Researcher: The target is translation initiation factor 6: MQKAEKGIPVPVEKFDLDGNPYIGVFLNANDKVLLIPERLSDNAAESIEKALNVEVLYFYPGTRLLGSLLAMNNAGILFSEYIRDSVSDEFLREVEERGMRVGFLEDKLTALGNNILLNNKKALLHPGYGRRSIKFIEDTLDVETAVGTIAGIKVTGSVGVVTDKGLLVHPKLTSREEEALEEFFCLSPVKVTVNFGSPFVGAAVVANNRGALVGSKSTGIEMGKVEDGLNIL

The starting binder is a nanobody: QVQLVETGGGLVQPGGSLKLSCAASGSTISNWAVGWYRQAPGKQRELVATMLSDDYTLSEDSVKGRFTISRDNAKNTVYLQMNSLKPEDTAVYYCNAYDRENAVEEYWGQGTQVTVSS

Modelled complex:
Amino acid sequence: MQKAEKGIPVPVEKFDLDGNPYIGVFLNANDKVLLIPERLSDNAAESIEKALNVEVLYFYPGTRLLGSLLAMNNAGILFSEYIRDSVSDEFLREVEERGMRVGFLEDKLTALGNNILLNNKKALLHPGYGRRSIKFIEDTLDVETAVGTIAGIKVTGSVGVVTDKGLLVHPKLTSREEEALEEFFCLSPVKVTVNFGSPFVGAAVVANNRGALVGSKSTGIEMGKVEDGLNIL
Amino acid sequence: QVQLVETGGGLVQPGGSLKLSCAASGSTISNWAVGWYRQAPGKQRELVATMLSDDYTLSEDSVKGRFTISRDNAKNTVYLQMNSLKPEDTAVYYCNAYDRENAVEEYWGQGTQVTVSS
């Protein structure tokens, strides 16, 4: 077997941005692209390519917080209406050329990546979204939705990670929440910590159906649980 | 408009201590993610310590046990306590904050110089 060919995934890699291991705050990915707010070093680009096997798109809408701000899956990308003027037509064309819908949601709950825990089929939303916003989210991202919490926390995308293959959650997920999540996602939730005991799993993990980047302060035990919980390999 | 202003930098001898302060105005930052970065001459800016919530802090390995991030919500202020300072800690230190529920903007202070030399 040839060594280290381009396009062969390395399933789980440690990563940070400027030394900050809460990479889920800054990066956003699906199975097609990873959005990054800063130019990559050669080492960073290699790590992303090995783990996620995606094309990297540079995108800076006046903030680095792409993981917290944006909700994205293979079907579409959802922006807050409040950043519309910071998103160039050129970037929108790049997204649309890859077959993704674009939506700008007018809602005061602007941290869409923190408020929406989604894969390609389903999304668990912050309970504060109303019917009009829910419909817009469903139409843009082509998902079925539910509202709820994880460990009583409403910013579900910050405290969970879901792909089409696995579901990671805050370690204080309640039994009632666990039953609801398992029924809704058809995935067994796996309780994890990252970055040496942090329960903010969504803030520290960037995953797709092929692999994951995990915050650089994570232990070997934490990395193994992420790999197992996402059913990578 | 949210502003972050760092104070407390200066010249200190190796083994000494400093406490940096980052005072926020324009919004209450008590539930925000906060952090300290540093940039030494000729190097990239790197995280020193961060706190997504009051219960969970992280520090860079080289400062672990020596530096402590904290906040005082009544004063709307974030701190970095720096003990056992070394020459390699010499850098400009930047305060950083953002609202975890409203992620449209990340805020930075202007920085404060810390110089550790004999």
């Amino acid at each position: 077997m040839q060594k280290a060919e381009k396009g062969i995934p390395v399933p789980v890699e440690k990563f940070d941005l400027d030394g900050n291991p809460y990479i889920g705050v800054f990066l956003n990915a699906n199975d097609k692209v990873l959005l990054i707010p800063e130019r990559l070093s050669d080492n960073a680009a290699e790590s992303i390519e090995k783990a996620l096997n995606v094309e990297v798109l540079y995108f800076y809408p006046g903030t680095r917080l792409l993981g917290s701000l944006l909700a994205m899956n293979n079907a579409g990308i959802l922006f807050s209406e409040y950043i519309r003027d910071s998103v160039s037509d050129e970037f929108l064309r790049e997204v649309e050329e890859r077959g993704m819908r674009v939506g700008f949601l007018e809602d005061k709950l602007t941290a869409l990546g923190n408020n929406i825990l989604l894969n390609n089929k389903k999304a668990l939303l912050h309970p504060g979204y109303g019917r009009r916003s829910i419909k817009f989210i469903e139409d843009t991202l082509d998902v079925e939705t539910a509202v709820g919490t994880i460990a009583g926390i409403k910013v579900t995308g910050s405290v969970g990670v879901v792909t089409d293959k696995g579901l990671l959650v805050h370690p204080k997920l309640t039994s009632r929440e666990e039953e609801a999540l398992e029924e809704f996602f058809c995935l067994s939730p796996v309780k994890v910590t990252v970055n040496f005991g942090s329960p903010f799993v969504g803030a520290a993990v960037v995953a797709n159906n092929r692999g994951a980047l995990v915050g650089s302060k994570s232990t070997g035990i934490e990395m193994g649980k992420v790999e197992d919980g996402l059913n990578i390999l | 408009q949210v502003q972050l202003v760092e104070t407390g930098g200066g010249l200190v001898q190796p083994g000494g201590s400093l406490k940096l302060s980052c005072a926020a105005s324009g919004s209450t930052i008590s539930n925000w993610a906060v952090g300290w970065y540093r940039q030494a001459p000729g190097k990239q800016r790197e995280l020193v310590a961060t706190m997504l919530s009051d219960d969970y802090t992280l520090s860079e390995d080289s400062v672990k046990g020596r530096f402590t991030i904290s906040r005082d919500n009544a004063k709307n202020t974030v701190y970095l306590q720096m003990n056992s300072l070394k020459p390699e800690d010499t850098a400009v230190y930047y305060c950083n904050a953002y609202d975890r529920e409203n992620a449209v903007e990340e805020y930075w202070g202007q920085g404060t110089q810390v110089t550790v030399s004999s």

Numbering each chain sequentially, how does it sit?

Modeller: The binder's CDR2 lies against target Y22 and the stretch from N195 to F200, while CDR3 reaches target L65, T110, A111 and N114. Framework Y37 and L47 hydrogen-bond to target N20 and D18. Binder D61 and E106 form salt bridges with target K217 and R64, respectively. All structures and binding changes here are computed, and none is confirmed by measurement.

Researcher: What happens to affinity with A103E+E106K?

Modeller: Predicted affinity falls sharply, and the variant has no reliable placement. The CDR3 replacements put a charge where A103 nestles against target L65, L69 and A111, and a positive residue opposite target R64. Either could plausibly disrupt the interface.

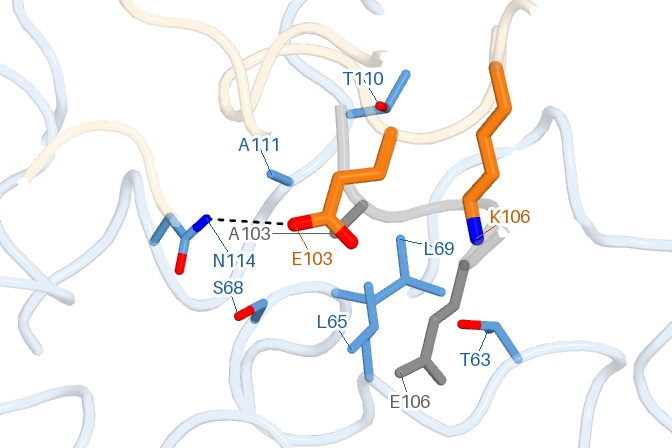
A103E+E106K near target L65, L69 and A111, with old side chains gray, new ones orange and target residues blue. The close-ups each come from a single predicted structure, whose polar contacts are dashed; the text follows the consensus of the predictions, so the two can differ.

Researcher: Does L52F+Y98S make it bind better?

Modeller: No, predicted binding is far worse, with an uncertain pose. In the starting design, L52 rests against target Y22 and F200, and Y98 covers target V25 and L65. Phenylalanine may crowd the first site, while serine may leave the second bare.

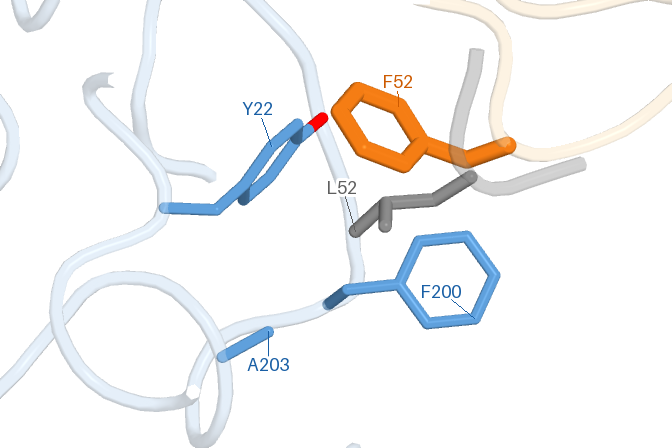
L52F laid onto the earlier pose, beside target Y22 and F200.

Researcher: Would you rate Y98R+A103L positive, negative or null?

Modeller: Strongly negative, by prediction. R98 keeps target L65 but loses V25, and L103 only grazes target T110, leaving alanine's site. Binder E101 gains contacts, but L47 loses its backbone bond to target D18, suggesting that the whole binder shifts.

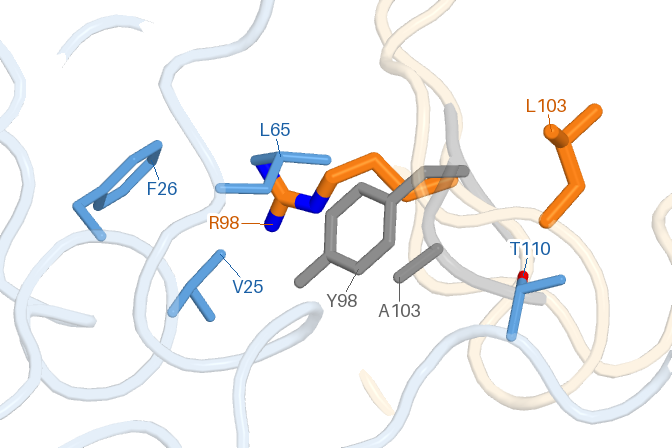
Y98R+A103L near target V25, L65 and T110, with the old binder laid onto the new pose.

Researcher: Does D99S+N102R push affinity up or down?

Modeller: Up, in the prediction, making this the best design so far. Neither residue at 99 touches the target consistently, and R102 bonds to target T110 through its backbone. Binder A103 leaves target L65 and S68, but E101 gains N115 and H126, and V104 gains T110. CDR3 seems to settle differently, though neither replacement can be credited alone.

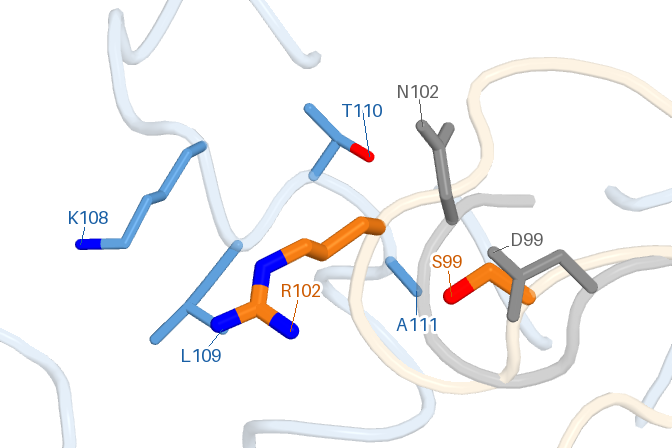
D99S+N102R near target K108, L109 and T110.

Researcher: Does adding E101D+V104T make it a weaker binder?

Modeller: Yes, it is predicted to be weaker. The shorter D101 keeps its hydrogen bonds but lies against target L109 instead of H126. T104 meets the same target Y82, I83 and T110 as valine. Reduced reach or a hydroxyl on a largely nonpolar patch may be the cost.

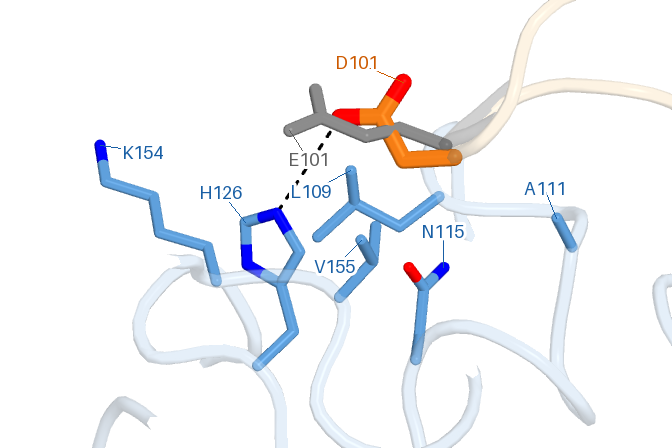
E101D near target L109, N115 and H126.

Researcher: Does the R102I+E106G variant hold on more tightly?

Modeller: Seemingly not; its predicted grip loosens greatly, and no dependable pose emerges. Glycine cannot reproduce E106's salt bridge to target R64 or its contact with L65. Branched isoleucine might also disturb the backbone that bonds to target T110.

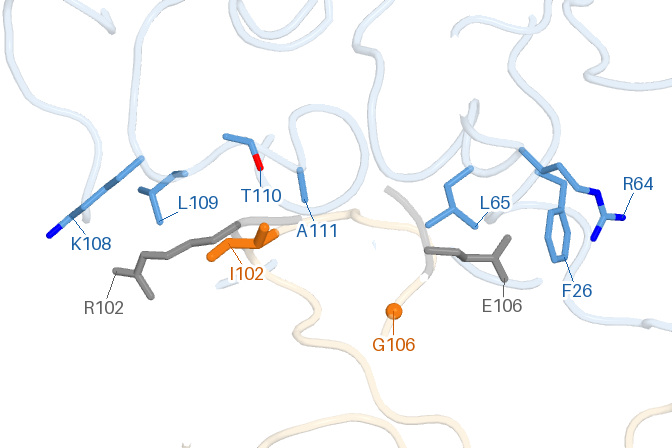
R102I+E106G near target R64, L65 and T110.

Researcher: What does S53R+A103W do to affinity?

Modeller: Predicted affinity drops steeply, leaving the binding position unresolved. In the best design so far, S53 brushes target F200 and A103's backbone bonds to target T110. Both replacements add considerable bulk, which may not fit.

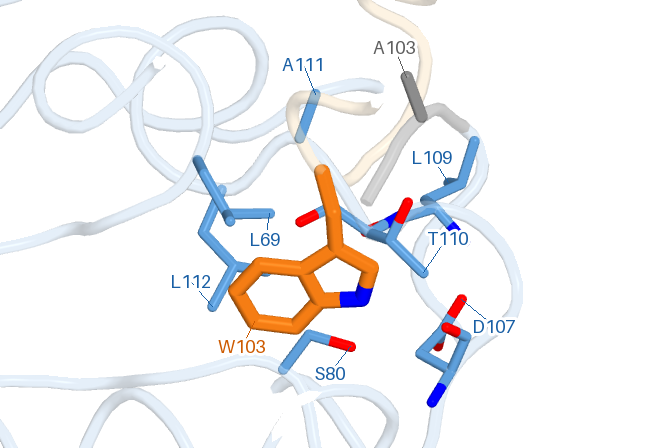
A103W laid onto the earlier pose, near target L69, T110 and A111.

Researcher: Is binding better with T50I+Y56T?

Modeller: No, it is computed to be much worse, without a trustworthy pose. Binder T50 touches target Y22, while Y56 lies along target G197 and S198 and bonds to N195's backbone. Threonine probably cannot span that surface, and isoleucine may fit poorly beside Y22.

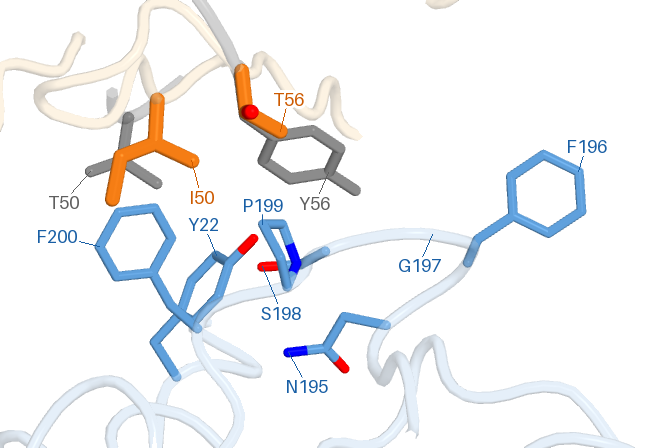
T50I+Y56T near target Y22, N195, G197 and S198.

Researcher: How would you rate R100L+E105D?

Modeller: Positive, most likely: predicted binding improves, and this becomes the best design so far. L100 keeps the backbone bond to target N114, which needs no arginine. Where E105 only skims target T63 and L65, D105 sits against T63 and hydrogen-bonds to it. The shorter acid may be better placed, though leucine could also contribute.

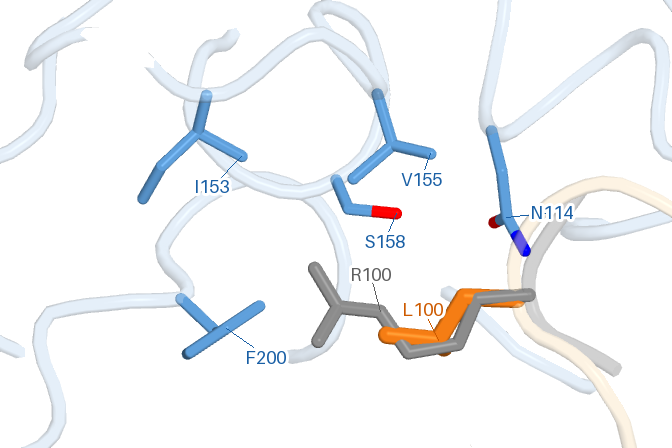
R100L near target N114, V155 and F200.

Researcher: Which way does S59G+D105M move affinity?

Modeller: Down, according to the prediction. CDR2 position 59 has only glancing contact with target K217 either way. M105 gives up the hydrogen bond to target T63 and hardly reaches T63 or L65. That loss is a plausible cause, although glycine may also loosen CDR2.

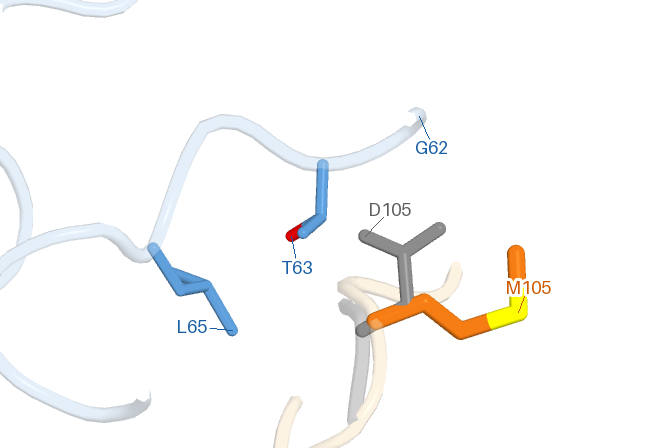
D105M near target G62, T63 and L65.

Researcher: Does T50I+E106W weaken binding?

Modeller: Yes, greatly in the prediction, and the placement is unreliable. Isoleucine again replaces the threonine beside target Y22, and tryptophan removes the acid paired with target R64. Every variant replacing E106 fares badly, but each carries a second change.

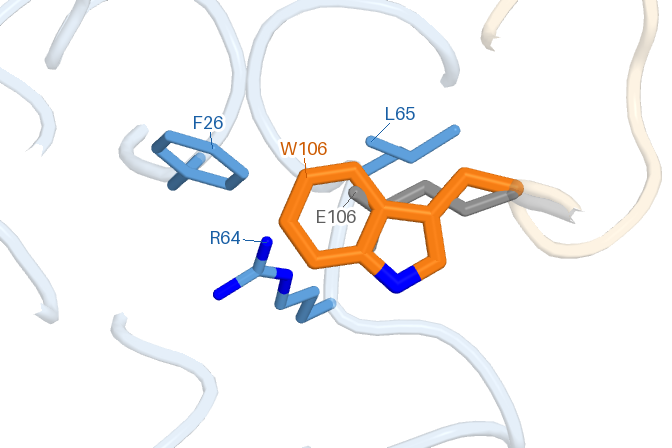
E106W laid onto the earlier pose, near target F26, R64 and L65.

Researcher: Does T50Y+V104H grip more tightly?

Modeller: Seemingly not; the modelled grip is much looser. Y50 still meets target Y22, and H104 gains target L69 and a hydrogen bond to T110. However, binder Y37 loses a bond to target R64, and R102 loses its bond to T110. The larger rings may displace neighbouring contacts.

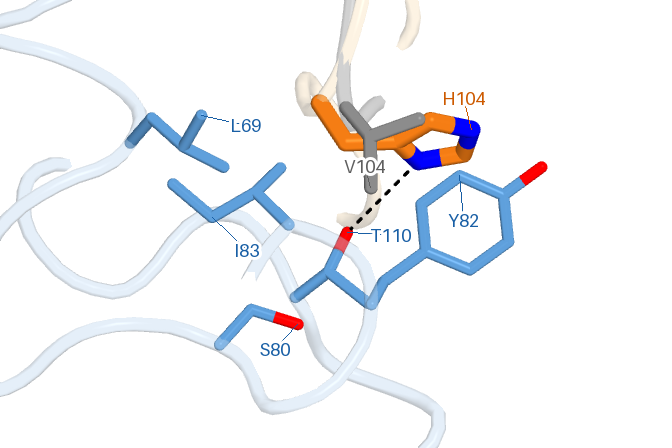
V104H near target L69, Y82 and T110.

Researcher: What happens with Y56W+Y98G?

Modeller: Computed affinity falls a long way. W56 still covers target G197 to P199 but loses tyrosine's bonds to the N195 and F196 backbone. G98 gives up light contact with target V25 and L65. Binder Y37, L58 and R102 also lose contacts, so the disturbance appears to spread.

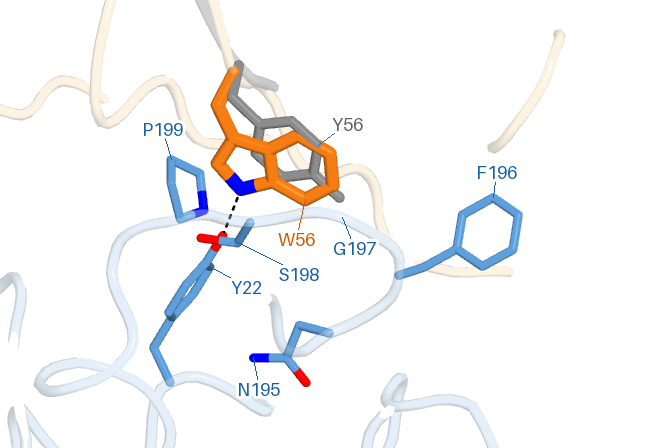
Y56W along target N195 to P199.

Researcher: Does L52I+V104N improve binding?

Modeller: No, predicted binding is far poorer. I52 keeps target Y22 and F200, while N104 keeps target Y82 and adds a hydrogen bond to T110. Binder Y37 and R102 lose their bonds to target R64 and T110, as in the variant containing V104H. A polar side chain at 104 may compete with R102 for T110.

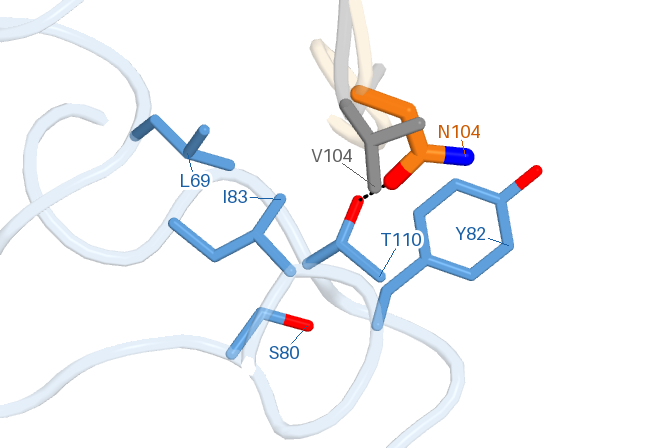
V104N near target Y82, I83 and T110.

Researcher: Is Y56F+L58I positive, negative or null?

Modeller: Positive, by prediction, so it becomes the best design so far. F56 loses the hydroxyl's bonds but lies along target F196 to P199, suggesting that the ring matters more. I58 keeps leucine's contacts with target P21, Y22, N195 and K217, and binder D54 takes over from S53 against F200. These modest changes do not clearly explain the gain.

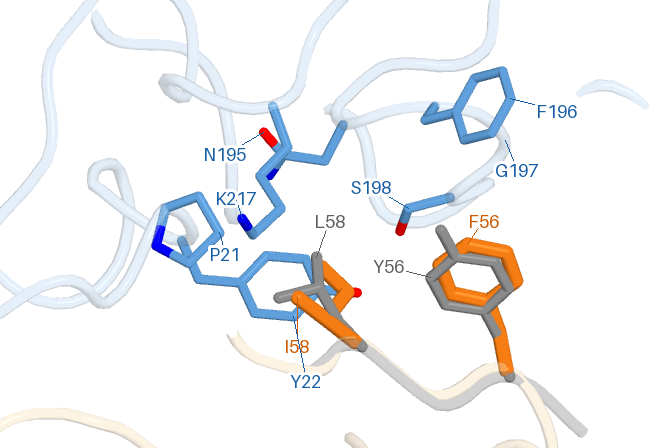
Y56F+L58I near target P21, Y22, N195 and F196.

Researcher: Does I58V+A103L send affinity up or down?

Modeller: Far down, in the model. The shorter V58 loses target N195 and K217. L103 reaches target L65, S68, L69 and A111, but binder E101, R102 and V104 each lose a contact. Leucine may fill that site at the expense of the surrounding loop.

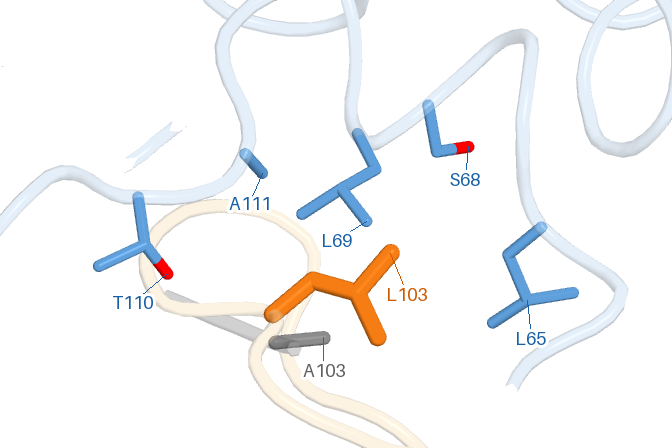
A103L near target L65, S68, L69 and A111.

Researcher: Is I58V+V104A a weaker binder?

Modeller: Yes, it is expected to be much weaker. V58 again loses target N195 and K217, and A104 exchanges target Y82 and T110 for L69 and A111. Binder D105 also loses T63, and F56 loses P199. Both smaller side chains may be too short to support the earlier fit.

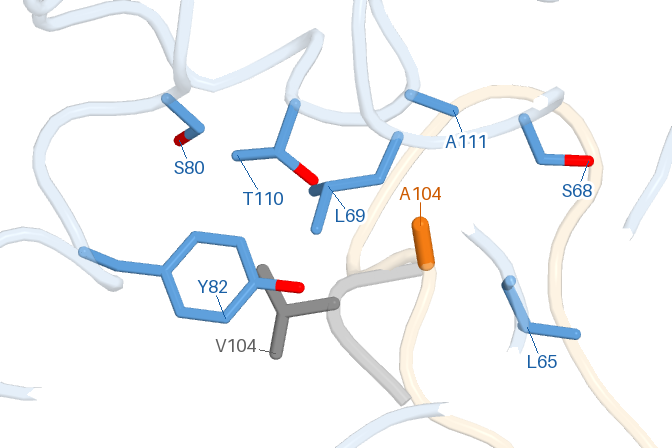
V104A near target L69, Y82, T110 and A111.

Researcher: Which design is best overall?

Modeller: The one carrying Y56F+L58I+D99S+R100L+N102R+E105D. It is predicted to bind far better than the start, with a confidently modelled interface: QVQLVETGGGLVQPGGSLKLSCAASGSTISNWAVGWYRQAPGKQRELVATMLSDDFTISEDSVKGRFTISRDNAKNTVYLQMNSLKPEDTAVYYCNAYSLERAVDEYWGQGTQVTVSS

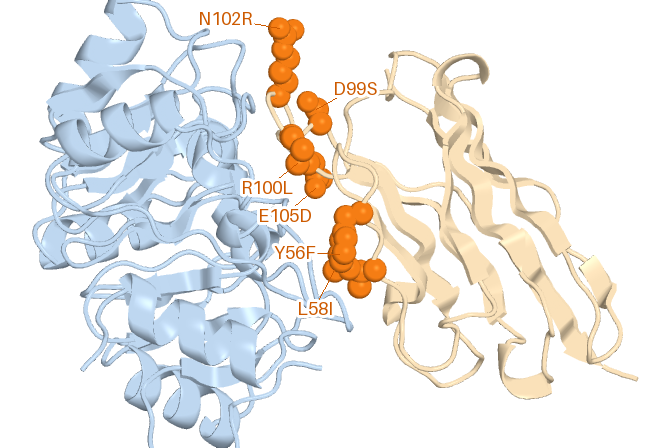
The final complex, with the target pale blue, the binder pale orange and side chains differing from the start as orange spheres.

Researcher: What does this target want from a binder?

Modeller: In CDR2, the predictions favor T50 and L52 against target Y22, phenylalanine at 56 along target F196 to P199, and an aliphatic residue at 58 long enough to reach N195 and K217. Framework Y37, L47 and D61 hold target N20, D18 and K217 throughout the improved designs' lineage.

In CDR3, they favor a backbone that bonds to target T110, A111, N114 and N115, with Y98 over V25 and L65, E101 reaching H126, a small alanine at 103 and valine at 104 against Y82. Acids suit 105 and 106, facing target T63 and R64. R102 is tolerated despite its like charge near target K108.

The predictions disfavor bulk at 50 and 103, polar residues at 104, shrinking 58 or 98, and removing the acid at 106. Because the replacements come in pairs, these preferences remain inferences about each position.